Interviewer: What surface does the binder cover on this target, an anti-sigma factor antagonist from an Actinomycetota bacterium? Here are the sequences.

Target: MPWADDIAIFCQGRAMELDVSSRVGGSGARVNILRCSGNLDLETVDIFTGAALPLLETDGKPLIVDLSGVSFIDSMGLSGLIAALSHAREVELGLDLVVNTERVSRLLSLTGVDVLMPIHESLQGALASN

Starting binder, an 84-residue minibinder: SRELFEELREEFEEMAEDLRRRIEESRGSNRRRLERIIERFEQMGKFLFKFLEESGDEDDEEIVEFPRDLFEDFYKKAMARINR

Designer: A mostly helical face, with nonpolar residues such as Met76, Leu78 and Ile82 and an acidic edge at Glu43 and Asp46. The binder's second and third helices lie across it. All structures and outcomes here are computed, so real binding may differ.

Interviewer: Would A78N count as affinity-maturing?

Designer: No, predicted affinity erodes sharply. Binder position 78, on the third helix, only grazes target Met76 with either residue. However, binder Phe74 loses its backbone hydrogen bond to target Ser75, and binder Lys77 leaves target Asp74. Asparagine suits helices less than alanine and may unsettle this stretch.

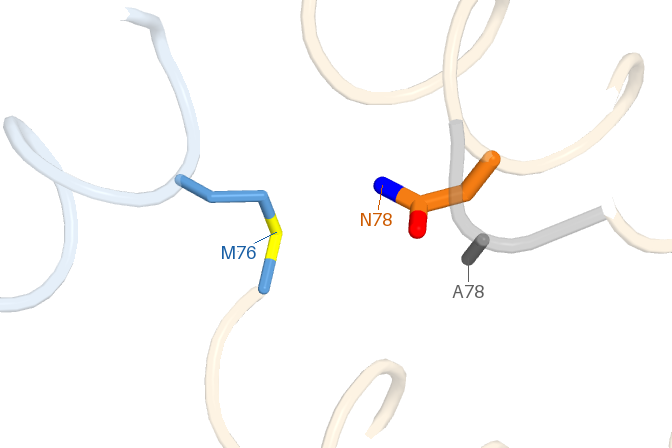
A78N near target Met76, with the old side chain gray, the new one orange and target residues blue. In every panel, a dashed line is a polar contact in that particular model; the description keeps to bonds found in a majority of the models.

Interviewer: Could K77V give a tighter hold?

Designer: No, the modelled hold is looser. Binder Lys77 lies against target Asp74 and Met76, while valine reaches only Met76. A long, positive side chain probably suits that acidic neighbor better.

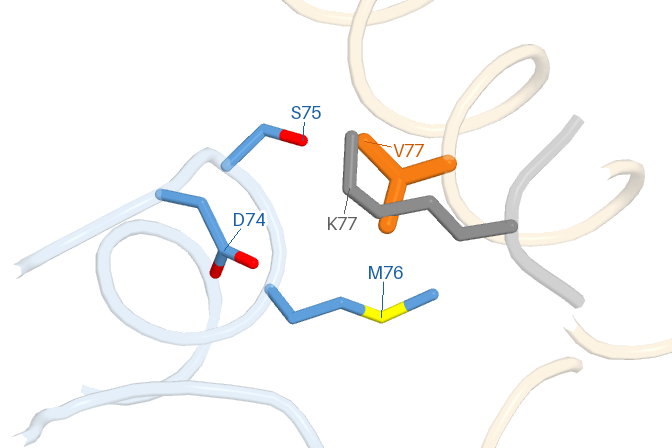
K77V beside target Asp74, Ser75 and Met76.

Interviewer: Explain what R40E+F66I does to binding.

Designer: It greatly impairs predicted binding. On the second helix, binder Arg40 touches target Val45 and Ser79 and forms a salt bridge with Asp46. Glutamate loses the bridge and brings negative charge toward an acid. Binder Ile66 keeps target Thr111 but loses Gly112, so either edit could contribute.

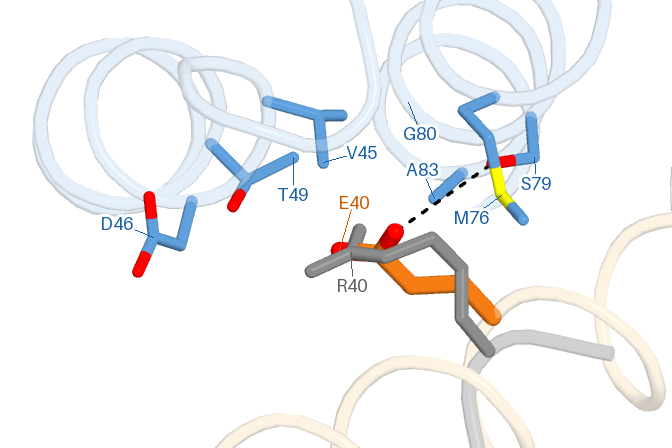
R40E near target Val45, Asp46, Thr49 and Ser79.

Interviewer: Does D73N make it bind better?

Designer: No, computed binding stays about the same. Either residue hydrogen-bonds to target Ser75, so the charge seems dispensable. Binder Lys77 gains a salt bridge with target Asp74 without evident benefit, and the starting design remains the running best.

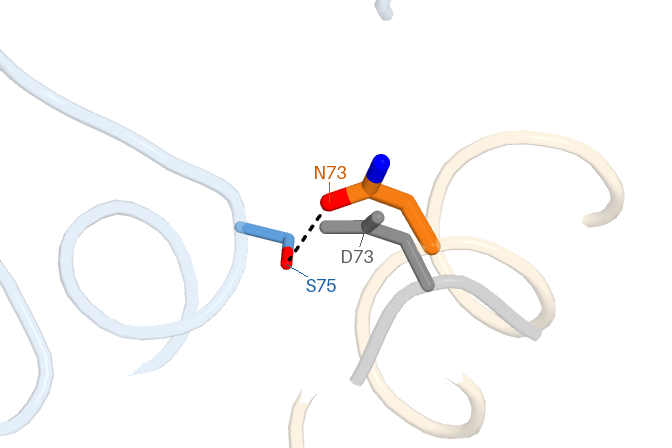
D73N beside target Ser75.

Interviewer: Does F47P+R81E reduce affinity?

Designer: Yes, predicted affinity falls steeply. Binder Phe47 covers target Ile82, Leu85, Ser86 and Arg89. Proline keeps only Ser86 and may distort the second helix. Binder Glu81 also loses arginine's salt bridge to target Glu43, and the two effects aren't separated.

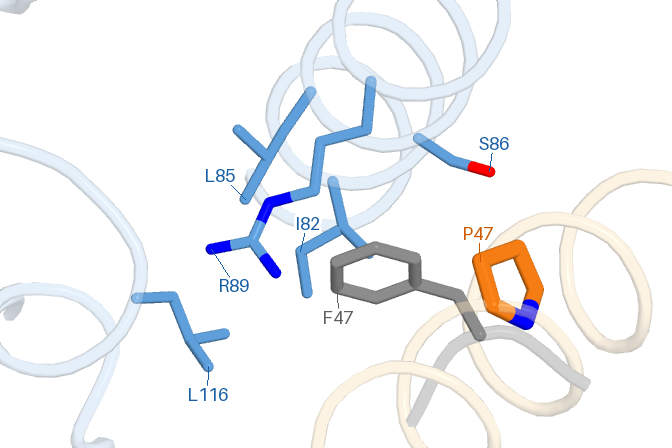
F47P near target Ile82, Leu85, Ser86 and Arg89.

Interviewer: Would F74L mature affinity?

Designer: No, modelled affinity erodes badly. Binder Phe74 rests against target Ser75, Met76 and Ser79. Leucine loses Ser79 and the backbone hydrogen bond to Ser75, despite gains elsewhere. The larger ring may help seat the helix.

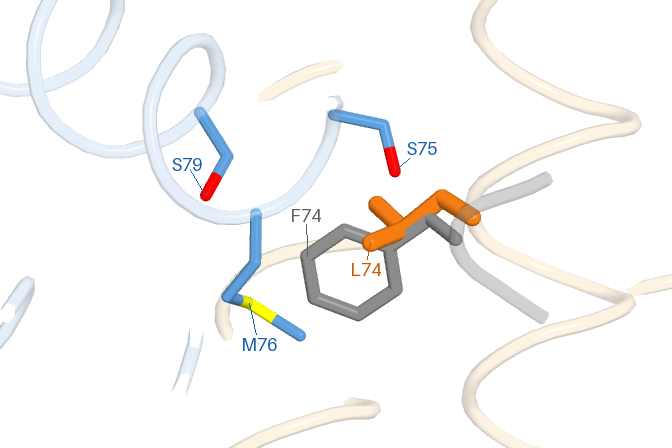
F74L against target Ser75, Met76 and Ser79.

Interviewer: Could F51T+R81E tighten the hold?

Designer: Yes, the predicted hold is tighter, and this mutant becomes the running best. Binder Phe51 contacts target Val115 and Leu116, whereas threonine just brushes Thr111, Gly112 and Leu116. Binder Glu81 keeps target Leu42 but faces Glu43 with a like charge. Both sound like losses, yet the interface shifts: binder Phe47 trades target Ser86 and Arg89 for Val113, binder Ile37 gains target Met76, and binder Arg33 switches its salt bridge from target Glu43 to Asp46. That reseating may explain the gain, though neither edit earns sole credit.

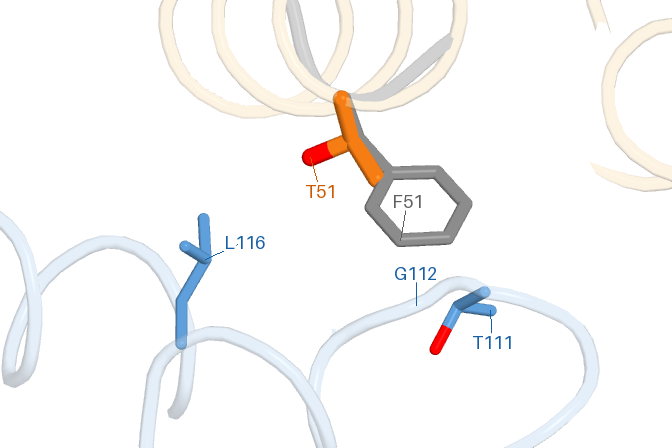
F51T near target Thr111, Gly112 and Leu116, with the old binder laid onto the new pose.

Interviewer: What does F74E do to binding?

Designer: It severely impairs predicted binding. No reliable placement emerges, so the new contacts are unknown. Replacing the ring that covers target Met76 with a charge near target Asp74 is plausibly costly.

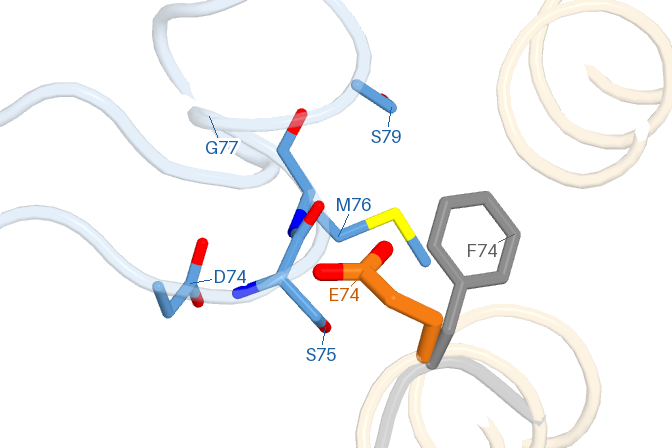
F74E laid onto the earlier design's pose, near target Asp74, Ser75, Met76 and Ser79.

Interviewer: Does R33A+L70D bind better?

Designer: No, it is expected to bind far worse, and its position on the target is uncertain. Alanine cannot make binder Arg33's bonds to target Asp46 and the Leu42 backbone. Aspartate puts a charge where binder Leu70 meets target Ser75 and Leu78. Either could be responsible.

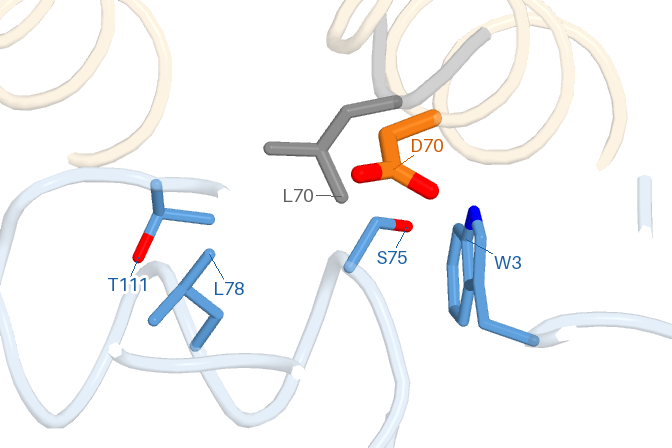
L70D laid onto the earlier design's pose, near target Ser75, Leu78 and Thr111.

Interviewer: Does P67Y lower affinity?

Designer: No, predicted affinity increases, making this the running best. Binder Pro67 has no lasting target contact, while tyrosine reaches Thr111. Binder Phe66 gives up that residue, and binder Met44 gains target Leu78, though binder Arg33 loses its hydrogen bond to target Leu42. Added packing may help, as may removing proline from the third helix.

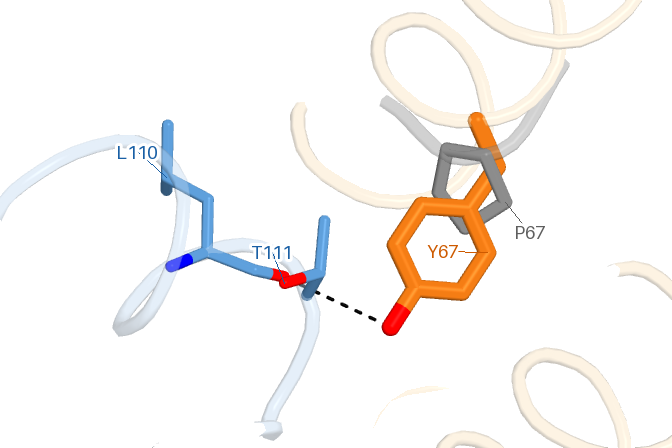
P67Y beside target Leu110 and Thr111.

Interviewer: Is K76R an affinity-maturing change?

Designer: No, computed affinity stays flat. Neither residue at binder position 76 steadily touches the target, and the charge is unchanged.

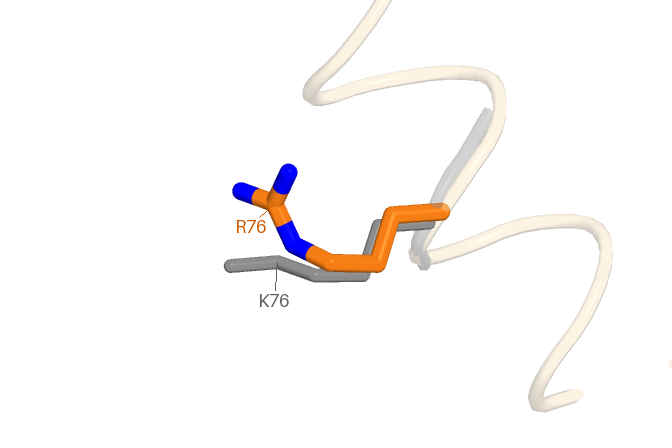
K76R, with no target residue close enough to draw.

Interviewer: Could F66Y+E81L hold the target more tightly?

Designer: No, the modelled hold stays similar. Binder Phe66 touches target Leu107 and Leu110, and tyrosine keeps only Leu110. Binder Leu81 removes the like charge beside target Glu43 but hardly reaches Leu42. Small gains and losses may cancel.

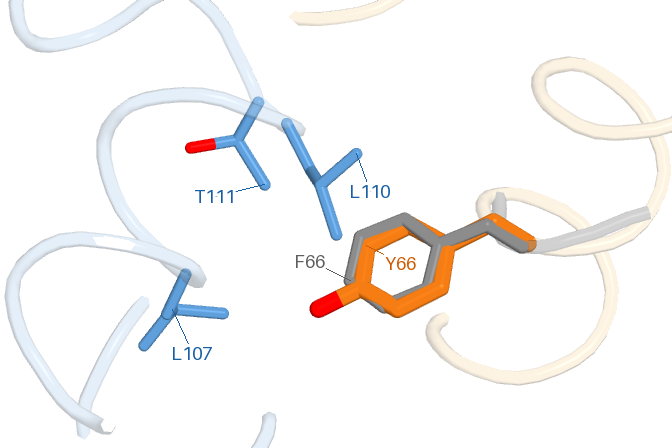
F66Y near target Leu107, Leu110 and Thr111.

Interviewer: Explain the effect of L70H.

Designer: It strongly impairs predicted binding. Histidine touches target Ser75 and Leu78 just as leucine does, so contacts alone don't explain it. A rigid, polar ring may fit poorly against nonpolar Leu78.

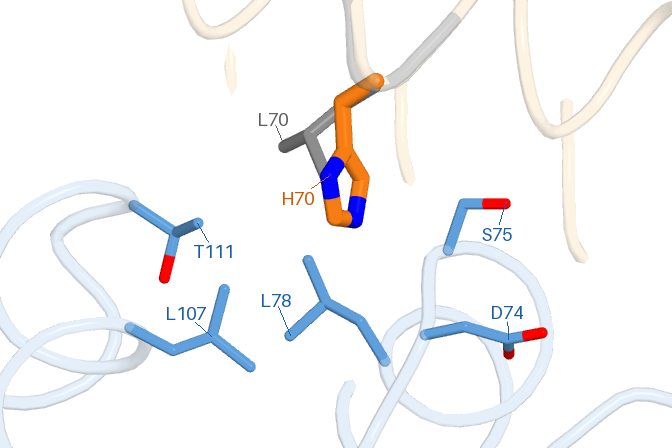
L70H near target Ser75, Leu78 and Leu107.

Interviewer: Does F66Y alone improve binding?

Designer: No, expected binding is about the same. Both rings contact target Leu107 and Leu110, so the hydroxyl seems merely tolerated. That suggests E81L also makes little difference. The running best keeps Phe66.

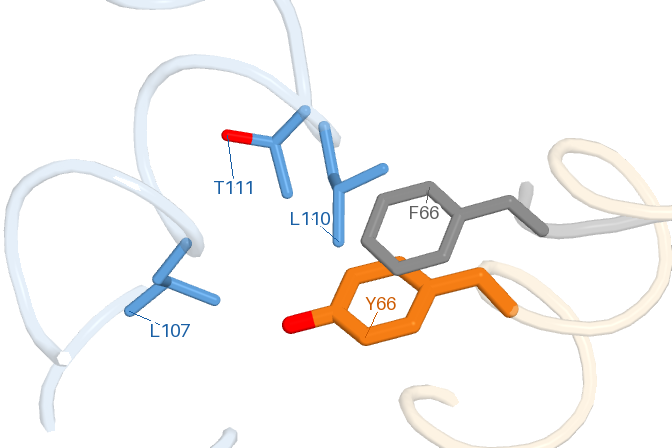
F66Y alone, beside target Leu107, Leu110 and Thr111.

Interviewer: Does R40K+F74S reduce affinity?

Designer: Yes, predicted affinity drops greatly. Binder Lys40 preserves the bridge to target Asp46 and trades Ser79 for Thr49. Binder Ser74 hydrogen-bonds to target Ser75 but loses the ring's packing there and against Met76 and Ser79. The other edits at 74 make serine the likelier cause, though it isn't isolated.

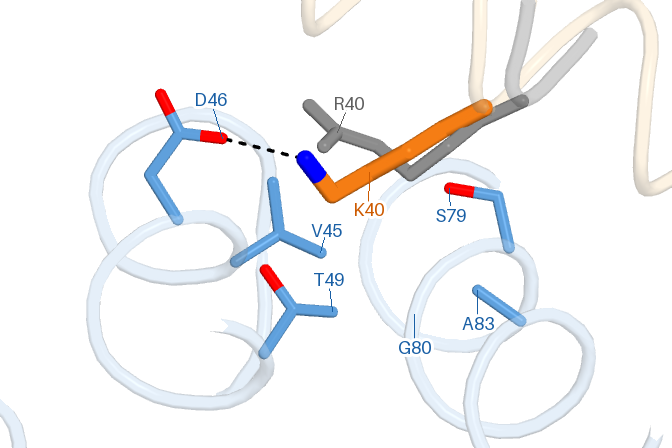
R40K near target Val45, Asp46, Thr49 and Ser79.

Interviewer: Would Q43R+L48S mature affinity?

Designer: No, computed affinity erodes. Binder Arg43 keeps target Ala83 and adds Ser86 and a salt bridge to Glu90. But binder Ser48 loses leucine's contact with target Thr111, and binder Met44 leaves target Leu78. Lost nonpolar packing may outweigh the new bridge.

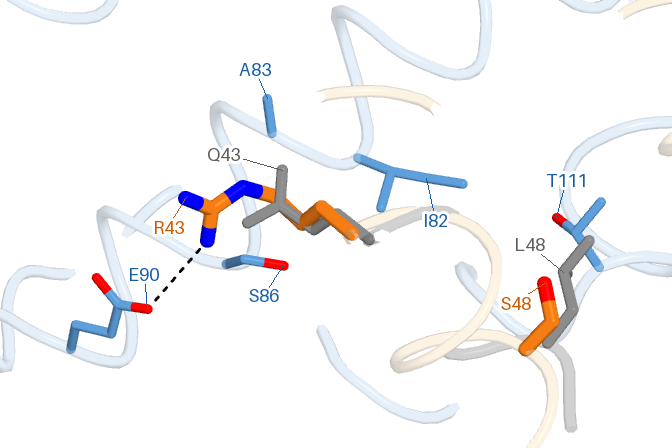
Q43R+L48S near target Ala83, Ser86, Glu90 and Thr111.

Interviewer: Could K77M+E81R give a firmer grip?

Designer: No, the predicted grip is much looser. Binder Arg81 regains its bridge to target Glu43. Binder Met77 adds target Leu42 but cannot form lysine's bridge to Asp74, and binder Arg33 loses its bridge to target Asp46. Those losses may dominate, consistent with K77V, but neither edit is isolated.

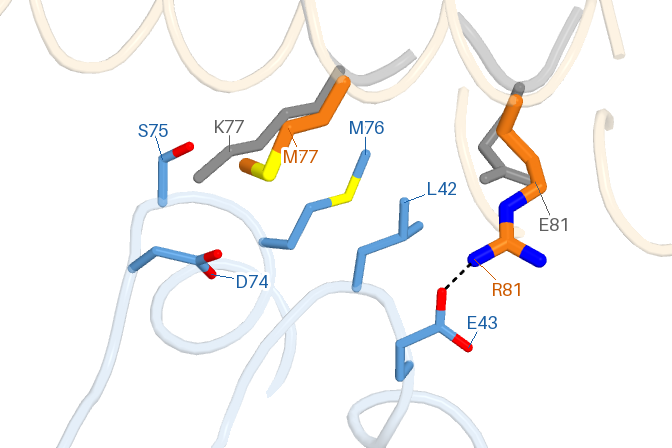
K77M+E81R near target Leu42, Glu43, Asp74 and Met76.

Interviewer: What does L48I+L70F do to binding?

Designer: It heavily impairs modelled binding. Binder Ile48 loses target Thr111 and only skims Ile82. Binder Phe70 adds target Ile82 to Ser75 and Leu78, but binder Met44 loses target Leu78 and binder Phe66 loses target Leu107. The ring may crowd its neighbors, though isoleucine could share the blame.

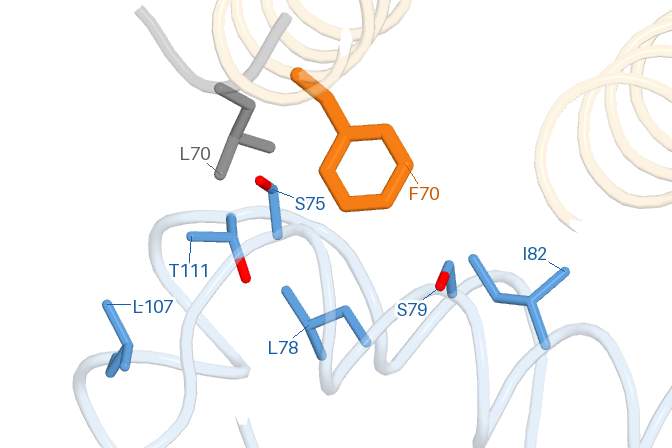
L70F near target Ser75, Leu78, Ile82 and Leu107.

Interviewer: Which design is best overall?

Designer: The one carrying F51T+P67Y+R81E, which has a confidently modelled interface and is predicted to bind far better than the start.

Its sequence: SRELFEELREEFEEMAEDLRRRIEESRGSNRRRLERIIERFEQMGKFLFKTLEESGDEDDEEIVEFYRDLFEDFYKKAMAEINR

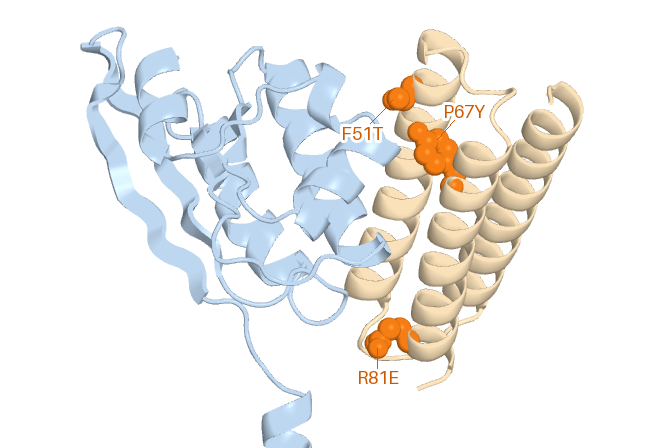
The final complex, with the target pale blue, the binder pale orange and side chains that differ from the start as orange spheres.

Interviewer: So what does this target want from a binder?

Designer: The predictions favor a well-fitted nonpolar center: binder Phe74 over target Ser75, Met76 and Ser79, binder Leu70 against target Leu78, and binder Met44 and Phe47 around target Ile82. Alongside, they favor binder Leu48 and Tyr67 at target Thr111, and either phenylalanine or tyrosine at binder 66. Small Thr51 suits the final arrangement, though it appears only together with Glu81.

Long, positive side chains suit the target's acids, with binder Arg33, Arg36 and Arg40 at Asp46 and binder Lys77 at Asp74. Binder positions 73, 76 and 81 look more forgiving.

The predictions argue against shrinking or charging binder Phe74, polar or bulkier replacements for Leu70, removing the charge at 77, and helix-weakening residues at 47 or 78, though some of that evidence comes from paired edits. An extra salt bridge does not by itself promise better predicted binding.